Nanobody variants against a sigma factor 70 region 4 protein

The target was an RNA polymerase sigma factor 70 region 4 type 2 domain-containing protein from Myxococcota: MTAATSELVGTSKALDNMPGTRTQAMSLRDMAKMYFANVWRFLRTLGVSPHAIDDAAQDVFVVAARRRADIQPGSEKSFLFSVAVHVARETRKKYGREALADDPDDESLEPAELSTPEDSLGRKQERDLLMSLLAGLTDELRAVFVLYEIEGQTMTAIAELLGVPTGTVASRLRRGREQFEARLQRHQLRMRGDK

The starting binder was a nanobody (VHH) of 123 residues: EVQLVESGGGLVQPGGSLRLSCAASGFPFGDYRMSWVRQAPGKGLEWVATITFASLKIDYVDSVKGRFTISRDNAKKSLYLQMNSLRAEDTAVYYCAADDPYADRPGTEKLYRGQGTLVTVSS

Modelled complex:
Amino acid sequence: MTAATSELVGTSKALDNMPGTRTQAMSLRDMAKMYFANVWRFLRTLGVSPHAIDDAAQDVFVVAARRRADIQPGSEKSFLFSVAVHVARETRKKYGREALADDPDDESLEPAELSTPEDSLGRKQERDLLMSLLAGLTDELRAVFVLYEIEGQTMTAIAELLGVPTGTVASRLRRGREQFEARLQRHQLRMRGDK
Amino acid sequence: EVQLVESGGGLVQPGGSLRLSCAASGFPFGDYRMSWVRQAPGKGLEWVATITFASLKIDYVDSVKGRFTISRDNAKKSLYLQMNSLRAEDTAVYYCAADDPYADRPGTEKLYRGQGTLVTVSS
């Protein structure tokens, strides 16, 4: 089927993610080939501006190159995502509050392997809604929500990735879901003509 | 206390369709990733599909991609599986399951599982 669908379904997350069976870390080139699209999408869902995402994604891999010795075999994706959380925070600080005005109508900013011809318009509208809903979450709630609800991580993995206790992850997830659901409900009322 | 009740199974000819439903109660349904798993006669459990809280990530086993569609309605605390183009190898008891959020691998371990509904695909 489509490569973009495979990256969004659980089978793609199971490729090359066999901790304990790998004896050496991936090369930087292999990490970029395998995970660039994931990092790019993750940065966007964390609120990095469309015009800054390419540079932010490159910054993630620059950090990975510099910290190559810290990357344990089988943990490459988790390491990249932990770096991406920090890069996203710094990038958003640089631009201030413009993350709330994210404009997702430029599909040319997405890596080609994320787009397919048959879903370009409908997927764009759904992506626009998703980004608007996520923009209403604070940075801490948004990071946990995205990691759990979109990237499919476990609470234990998120706790390790963010360096916080699992109880903190659980409370942030609950609060993030509450805020996300409240905003989704308001959107749904508007779609019904706000009767 | 916790209940997951599957329905919609039955006997269907190859190429046919069925829609499975799962009614959940006794736990905060919207907090969980939900899955369908199945057990063919004499076989172990096989993961079929998973859907997250707001349907933001949906995953299928390769053998059902393009034929099955998982969905959920959090207001009704319900999980669904639309099964089209059914094949004899889809014959199984189908279970609704809630993923264990603390499992080491996403989608591999289930915290709650229903009693199942039988789907038989036969001429």
């Amino acid at each position: 089927m489509t490569a973009a669908t495979s990256e969004l379904v659980g089978t793609s997350k199971a490729l090359d993610n066999m901790p304990g069976t790998r004896t050496q870390a991936m090369s930087l080139r292999d990490m970029a080939k395998m995970y660039f699209a994931n990092v790019w999408r993750f940065l966007r869902t964390l609120g990095v501006s469309p015009h800054a995402i390419d540079d932010a994604a490159q910054d993630v891999f620059v950090v990975a190159a510099r910290r190559r010795a810290d990357i344990q075999p089988g943990s490459e994706k988790s390491f990249l995502f932990s770096v991406a959380v920090h890069v996203a925070r710094e990038t958003r600080k640089k631009y201030g509050r413009e993350a709330l005005a994210d404009d997702p109508d430029d599909e040319s900013l997405e890596p080609a392997e994320l787009s397919t011809p048959e879903d370009s318009l409908g997927r764009k509208q759904e992506r626009d809604l998703l980004m608007s809903l996520l923009a209403g979450l604070t940075d801490e709630l948004r990071a946990v929500f995205v990691l759990y609800e979109i990237e499919g991580q476990t609470m234990t993995a998120i706790a390790e990735l963010l360096g916080v206790p699992t109880g903190t992850v659980a409370s942030r997830l609950r609060r993030g879901r509450e805020q996300f659901e409240a905003r989704l409900q308001r959107h749904q009322l508007r779609m019904r003509g706000d009767k | 206390e916790v209940q997951l009740v599957e329905s919609g199974g039955g006997l269907v000819q190859p190429g046919g369709s069925l829609r499975l439903s799962c009614a959940a109660s006794g736990f905060p349904f919207g907090d969980y990733r939900m899955s369908w798993v199945r057990q063919a006669p004499g076989k172990g459990l096989e993961w079929v599909a998973t859907i997250t809280f707001a349907s933001l990530k949906i995953d299928y086993v390769d053998s059902v991609k393009g034929r099955f569609t998982i969905s959920r309605d959090n207001a009704k605390k319900s999980l669904y599986l639309q099964m089209n183009s059914l094949r004899a190898e889809d014959t199984a008891v189908y279970y609704c399951a809630a993923d264990d959020p603390y499992a080491d691998r996403p989608g591999t371990e289930k915290l709650y599982r229903g009693q199942g509904t039988l789907v038989t695909v036969s001429s």

The site consisted of target helices and a loop running from G152 to T154. In the binder's CDR2, F53 lay against target F145, E149, R177, F180 and E181, with L56 nearby on target L130, F145 and I150. From CDR1, D31 formed a salt bridge with target R177 and R33 hydrogen-bonded to the loop's backbone, while CDR3 ran along target G152, T154 and M155.

Residues are numbered sequentially along each chain, not by an antibody scheme. Every structure and every verdict on binding came from computation, not measurement. Each candidate was made from, and compared with, the best design so far, called the baseline.

1. Grafting R33->N/L56->F/Y102->E onto the baseline loosened its predicted grip on the target. R33 had hydrogen-bonded to the backbone of target G152 and Q153, L56 had occupied a hydrophobic patch, and Y102 had rested on target M155. The candidate could not be placed reliably. Shorter reach at 33, extra bulk at 56 or a charge at 102 could each have been responsible, and none was kept.

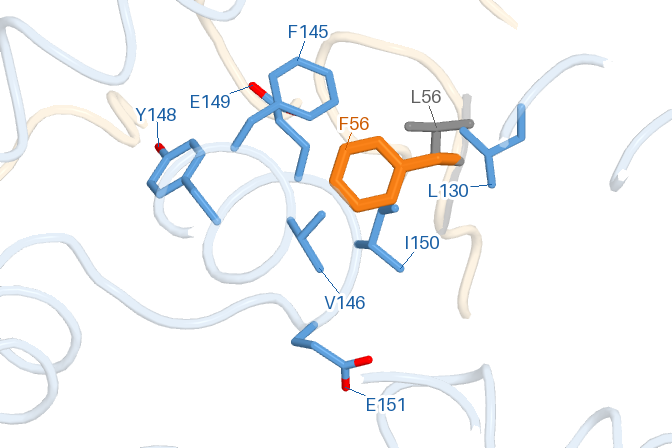
L56->F, with the variant laid onto the earlier pose, shows the old side chain in gray, the new one in orange and target residues including L130, F145 and I150 in blue. Throughout, dashed lines are the polar contacts of just the one model drawn; the text follows the consensus of the predictions, so the two can differ.

2. Next to the baseline, the K57->D/I58->E/D59->M candidate was predicted to bind worse. Of these positions only K57 had made steady contact, with target I150, and no trustworthy pose emerged afterward. Added negative charge near target E149 and E151 may have been unwelcome, but the edits were not tested separately.

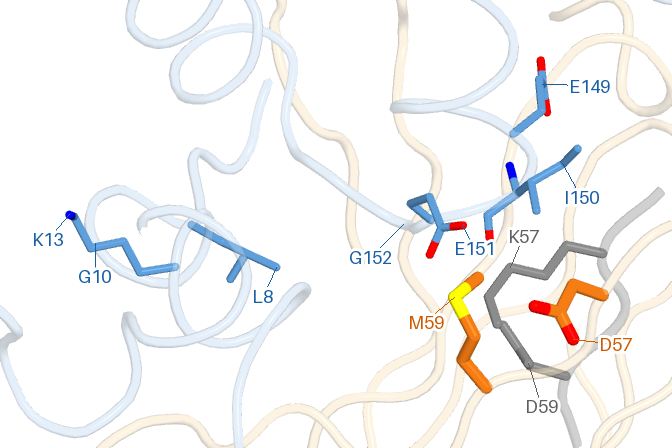
K57->D and D59->M are shown with target K13, E149, I150 and E151.

3. The model's output for P106->L was impaired binding. The proline had sat against target G152 and T154, whereas the leucine's placement was uncertain. Proline restricts the backbone, so it may have held CDR3 in a shape that suited the target loop. P106 stayed.

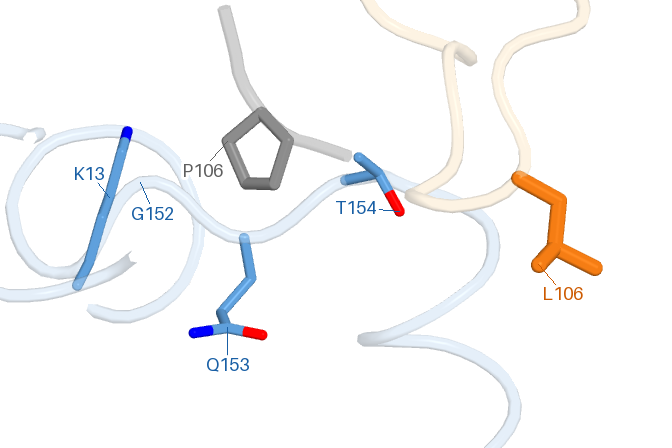
P106->L is laid onto the earlier pose beside target G152, Q153 and T154.

4. With Y102->M, the binder's predicted affinity held about steady. Methionine packed against target M155 as tyrosine had, reached target T166 and made a backbone hydrogen bond to target T156 in a shifted pose. The aromatic ring seemed dispensable, but the added contacts brought no clear benefit, and the starting design remained the baseline.

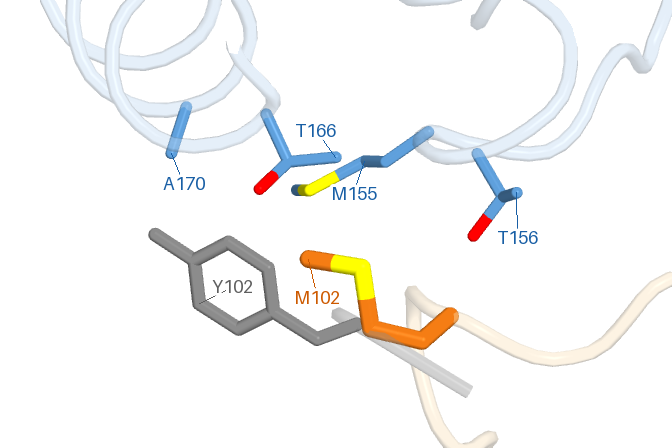
Y102->M is shown with target M155, T156, T166 and A170.

5. The computed effect of K110->F on binding was favorable. Neither side chain at this CDR3 position touched the target steadily, so local contacts did not explain the gain. The effect may have been indirect: the pose shifted, binder T52 gained a hydrogen bond to target E149, and binder K57 came to rest on target G152. F110 was carried forward.

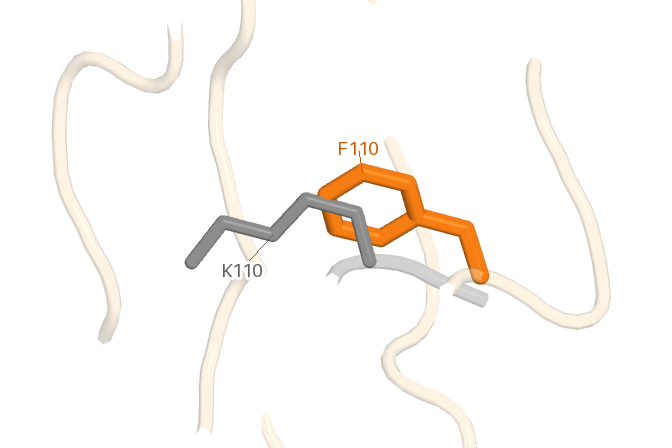
K110->F is shown with no target residue close enough to be drawn.

6. Against the baseline, the F53->Y candidate lost heavily on predicted affinity. F53 had nestled among target F145, E149, R177 and E181, and the variant had no dependable pose. Charged side chains have hydrocarbon stems that can cradle a ring. Tyrosine adds only a hydroxyl, which may have lacked room or a partner with the ring seated this way.

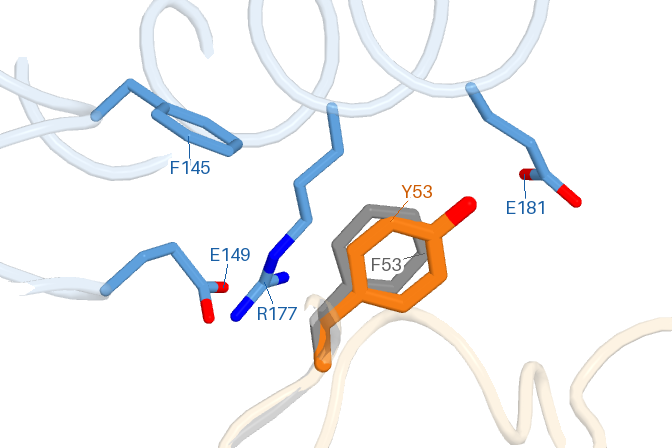
F53->Y is laid onto the earlier pose among target F145, E149, R177 and E181.

7. Grafting K57->H onto the baseline improved its modelled grip. Lysine had leaned only on target G152. Histidine kept that contact, packed against target I150 and hydrogen-bonded to its backbone, while its own backbone paired with that of target E149. A compact polar ring apparently suited this helix end better than a long flexible chain, and H57 joined the baseline.

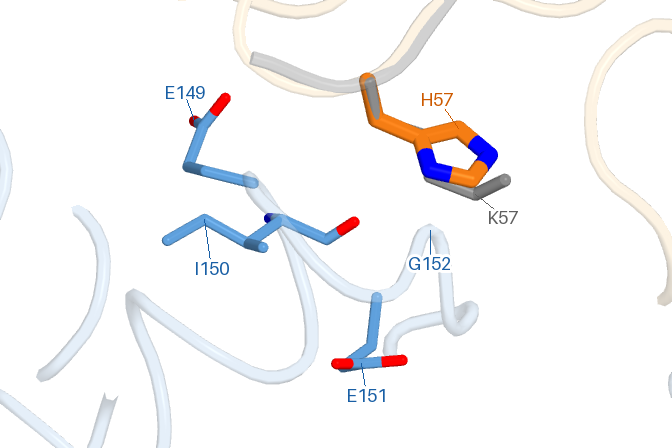
K57->H is shown near target E149, I150 and G152, with the old binder laid onto the new pose.

8. Next to the baseline, the D31->E/R105->S/L111->V candidate was expected to bind about equally well. Although the pose moved, position 31 kept its backbone hydrogen bond to target R177, 105 still only grazed target T154, and 111 still had no lasting contact. These side chains probably contributed little, and the edits were not retained.

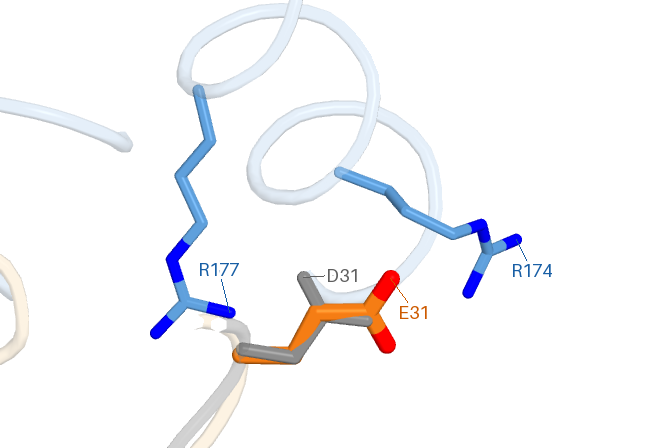
D31->E is shown with target R174 and R177.

9. For L56->W, the model returned impaired binding. Tryptophan kept leucine's contacts with target L130, F145 and I150 and added F180, but the pose shifted. Binder R33 lost its hydrogen bond to target G152, binder H57 lost its backbone pairing with target E149, and binder D31 approached the like charge of target E181. The larger ring seemed to cost more elsewhere than it gained locally.

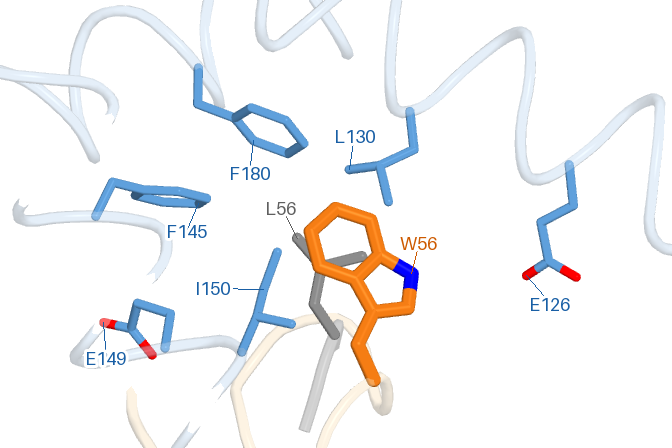
L56->W is shown with target L130, F145, I150 and F180.

10. With A54->F, the binder's predicted affinity rose sharply. Alanine had only brushed target E149 and F180. Phenylalanine packed among target F145, E149, R177, F180 and E181 and made a backbone hydrogen bond to E149. Binder F53 moved off target F145 and onto target Y148 and L173. The neighboring rings probably covered the helical surface more fully, outweighing the loss of contacts such as that of binder L56 with target F145. F54 entered the baseline.

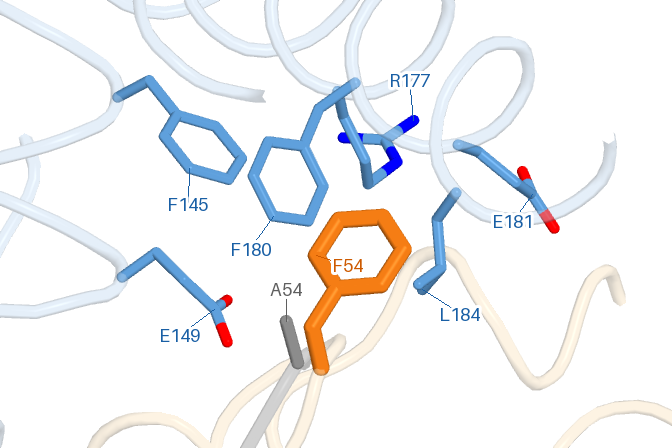
A54->F is shown with target F145, E149, R177, F180 and E181.

11. The computed effect of F53->Y, now alongside F54, was roughly neutral. Tyrosine gave up phenylalanine's packing on target Y148, L173 and R177, and instead lay against target E181 and hydrogen-bonded to it. The same edit had been very damaging in candidate 6. With F54 now on target F145, position 53 was presumably freer to find its hydroxyl a partner. The baseline kept F53.

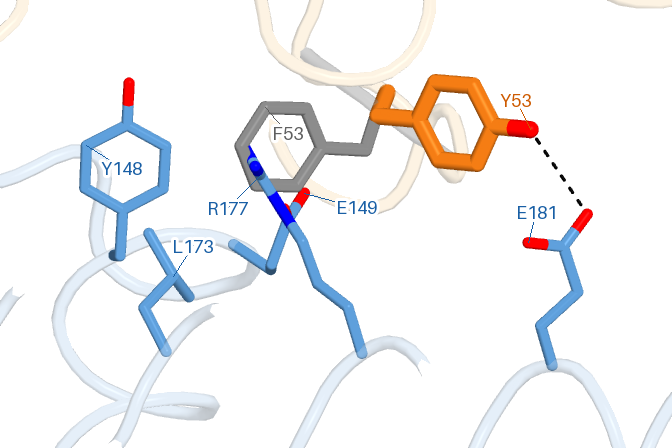
F53->Y is shown with target Y148, L173, R177 and E181.

12. Against the baseline, the D104->F candidate lost on predicted affinity. Aspartate had only skimmed target T154 and T156, whereas phenylalanine packed on T156 and made a backbone hydrogen bond to T154 in an altered pose. The contacts did not account for the loss, and the edit was dropped.

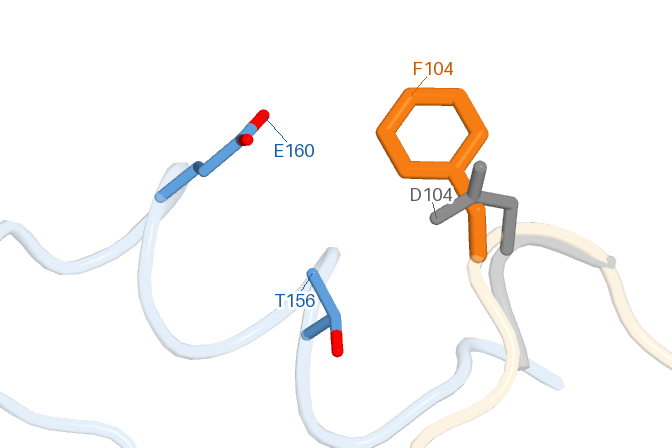
D104->F is shown near target T156 and E160, with the old binder laid onto the new pose.

13. Grafting H57->L onto the baseline loosened its modelled grip. Leucine preserved the backbone pairing with target E149 and the packing on target I150, but lost the hydrogen bond to the I150 backbone and the contacts with target E151 and G152. A hydrocarbon side chain cannot form that bond, which suggested that histidine's polarity mattered along with its shape.

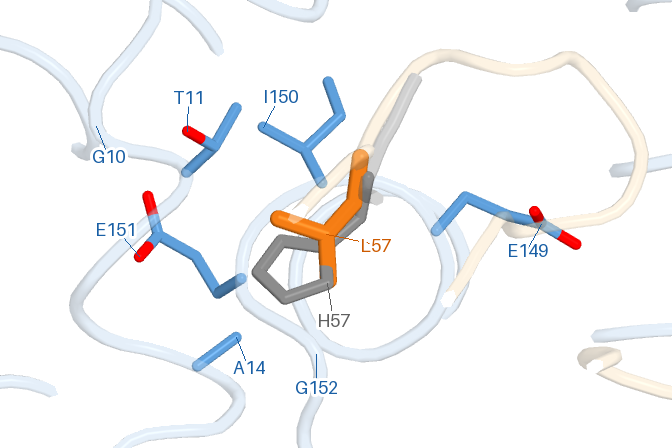
H57->L is shown with target E149, I150, E151 and G152.

14. Next to the baseline, the D104->Y candidate was predicted to bind worse. Like aspartate, tyrosine made only glancing contact with target T154 and T156, now extended to S75 and E160. The pose shifted, and binder F53 came away from target Y148, L173 and R177. Both aromatic residues tried at 104 had thus fared poorly, perhaps by disturbing how the binder sat.

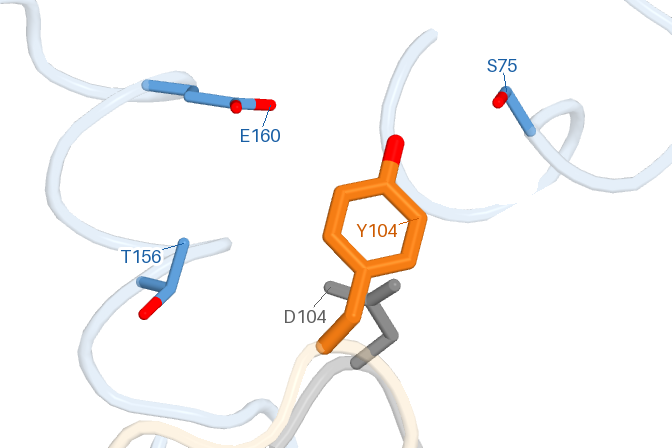
D104->Y is shown near target S75, T156 and E160, with the old binder laid onto the new pose.

15. The model's output for F54->R was severely impaired binding. Arginine formed a salt bridge with target E181 and touched target L184, but gave up the ring's broad packing around target F145, R177 and F180. Binder F53 moved back onto target F145 and F180. An ion pair seemed a poor substitute for an aromatic ring here.

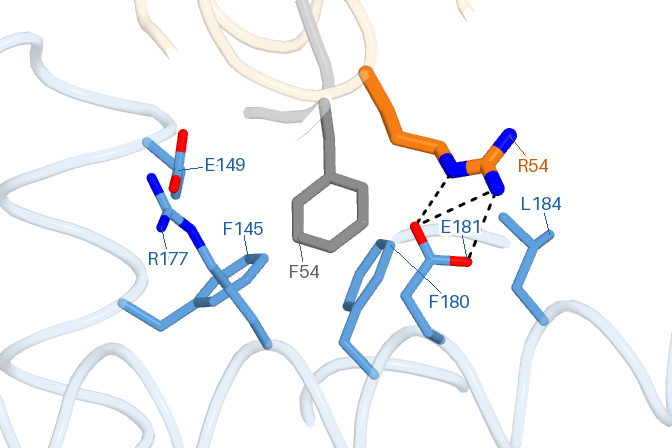
F54->R is shown with target F145, F180, E181 and L184.

16. With F53->H/F54->K/L56->H, the binder's predicted affinity fell steeply. F53 had covered target Y148 and L173, F54 the surface around target F145 and F180, and L56 target E149 and I150. No reliable pose was found for their replacements. Making this whole group more polar probably removed the hydrophobic heart of the interface, though no single edit could be blamed.

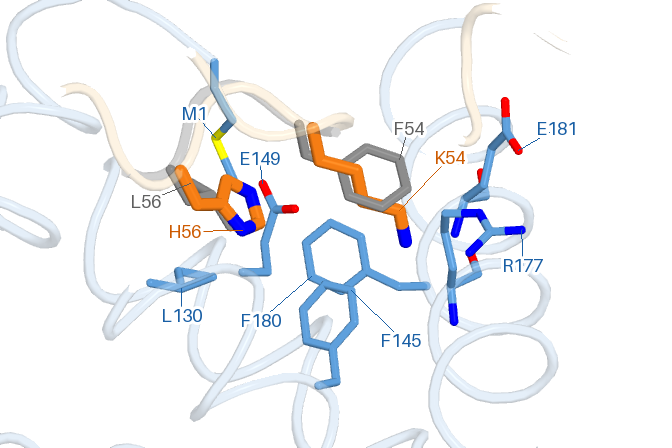
F54->K and L56->H are laid onto the earlier pose near target L130, F145, E149 and F180.

17. The computed effect of F53->A/F54->W/D104->K on binding was favorable. W54 packed on the same target residues as F54 and hydrogen-bonded to target E181, while the backbone bond to target E149 was lost. A53 gave up its predecessor's packing, and K104, like the aspartate, scarcely met the target. In the shifted pose, binder L56 regained target F145 and binder D59 reached target K13. Alanine may have made room for the larger ring, but the individual contributions were not isolated. All three edits were kept.

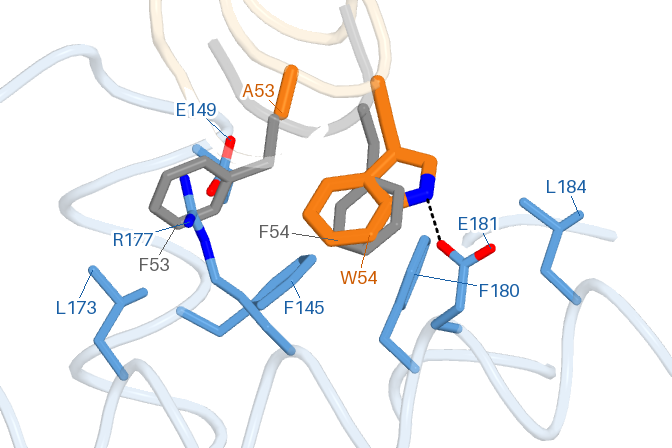
F54->W and F53->A are shown with target F145, E149, R177, F180 and E181.

Candidate 17 was the best design overall, with a confidently modelled interface and far better predicted binding than the start. Relative to the start it carried F53->A/A54->W/K57->H/D104->K/K110->F: EVQLVESGGGLVQPGGSLRLSCAASGFPFGDYRMSWVRQAPGKGLEWVATITAWSLHIDYVDSVKGRFTISRDNAKKSLYLQMNSLRAEDTAVYYCAADDPYAKRPGTEFLYRGQGTLVTVSS

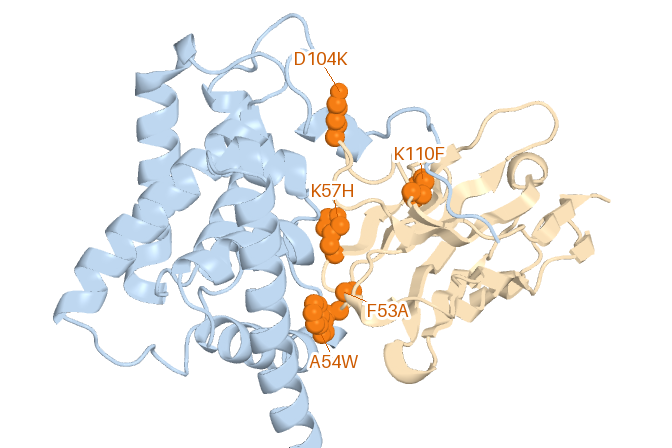
The whole final complex shows the target in pale blue and the binder in pale orange, with side chains that differ from the start as orange spheres.

Against this target, the predictions favored a large aromatic residue at binder position 54, seated among target F145, E149, R177, F180 and E181. Phenylalanine gave a large gain alone, and tryptophan served in combination with A53 and K104. With a ring at 54, position 53 appeared more tolerant. Leucine was preferred at 56, on target L130, F145 and I150, and histidine at 57, where it could both pack and hydrogen-bond.

Around that center, binder R33 and P101 to A103 held the target backbone through hydrogen bonds, and proline was preferred to leucine at 106. Phenylalanine was favored at 110, where it first had no steady contact but in the final model met target T5 and L8. The predictions argued against arginine at 54, a polar set of residues across 53, 54 and 56, tryptophan at 56, leucine at 57, aromatics at 104, and tyrosine at 53 while 54 was still alanine.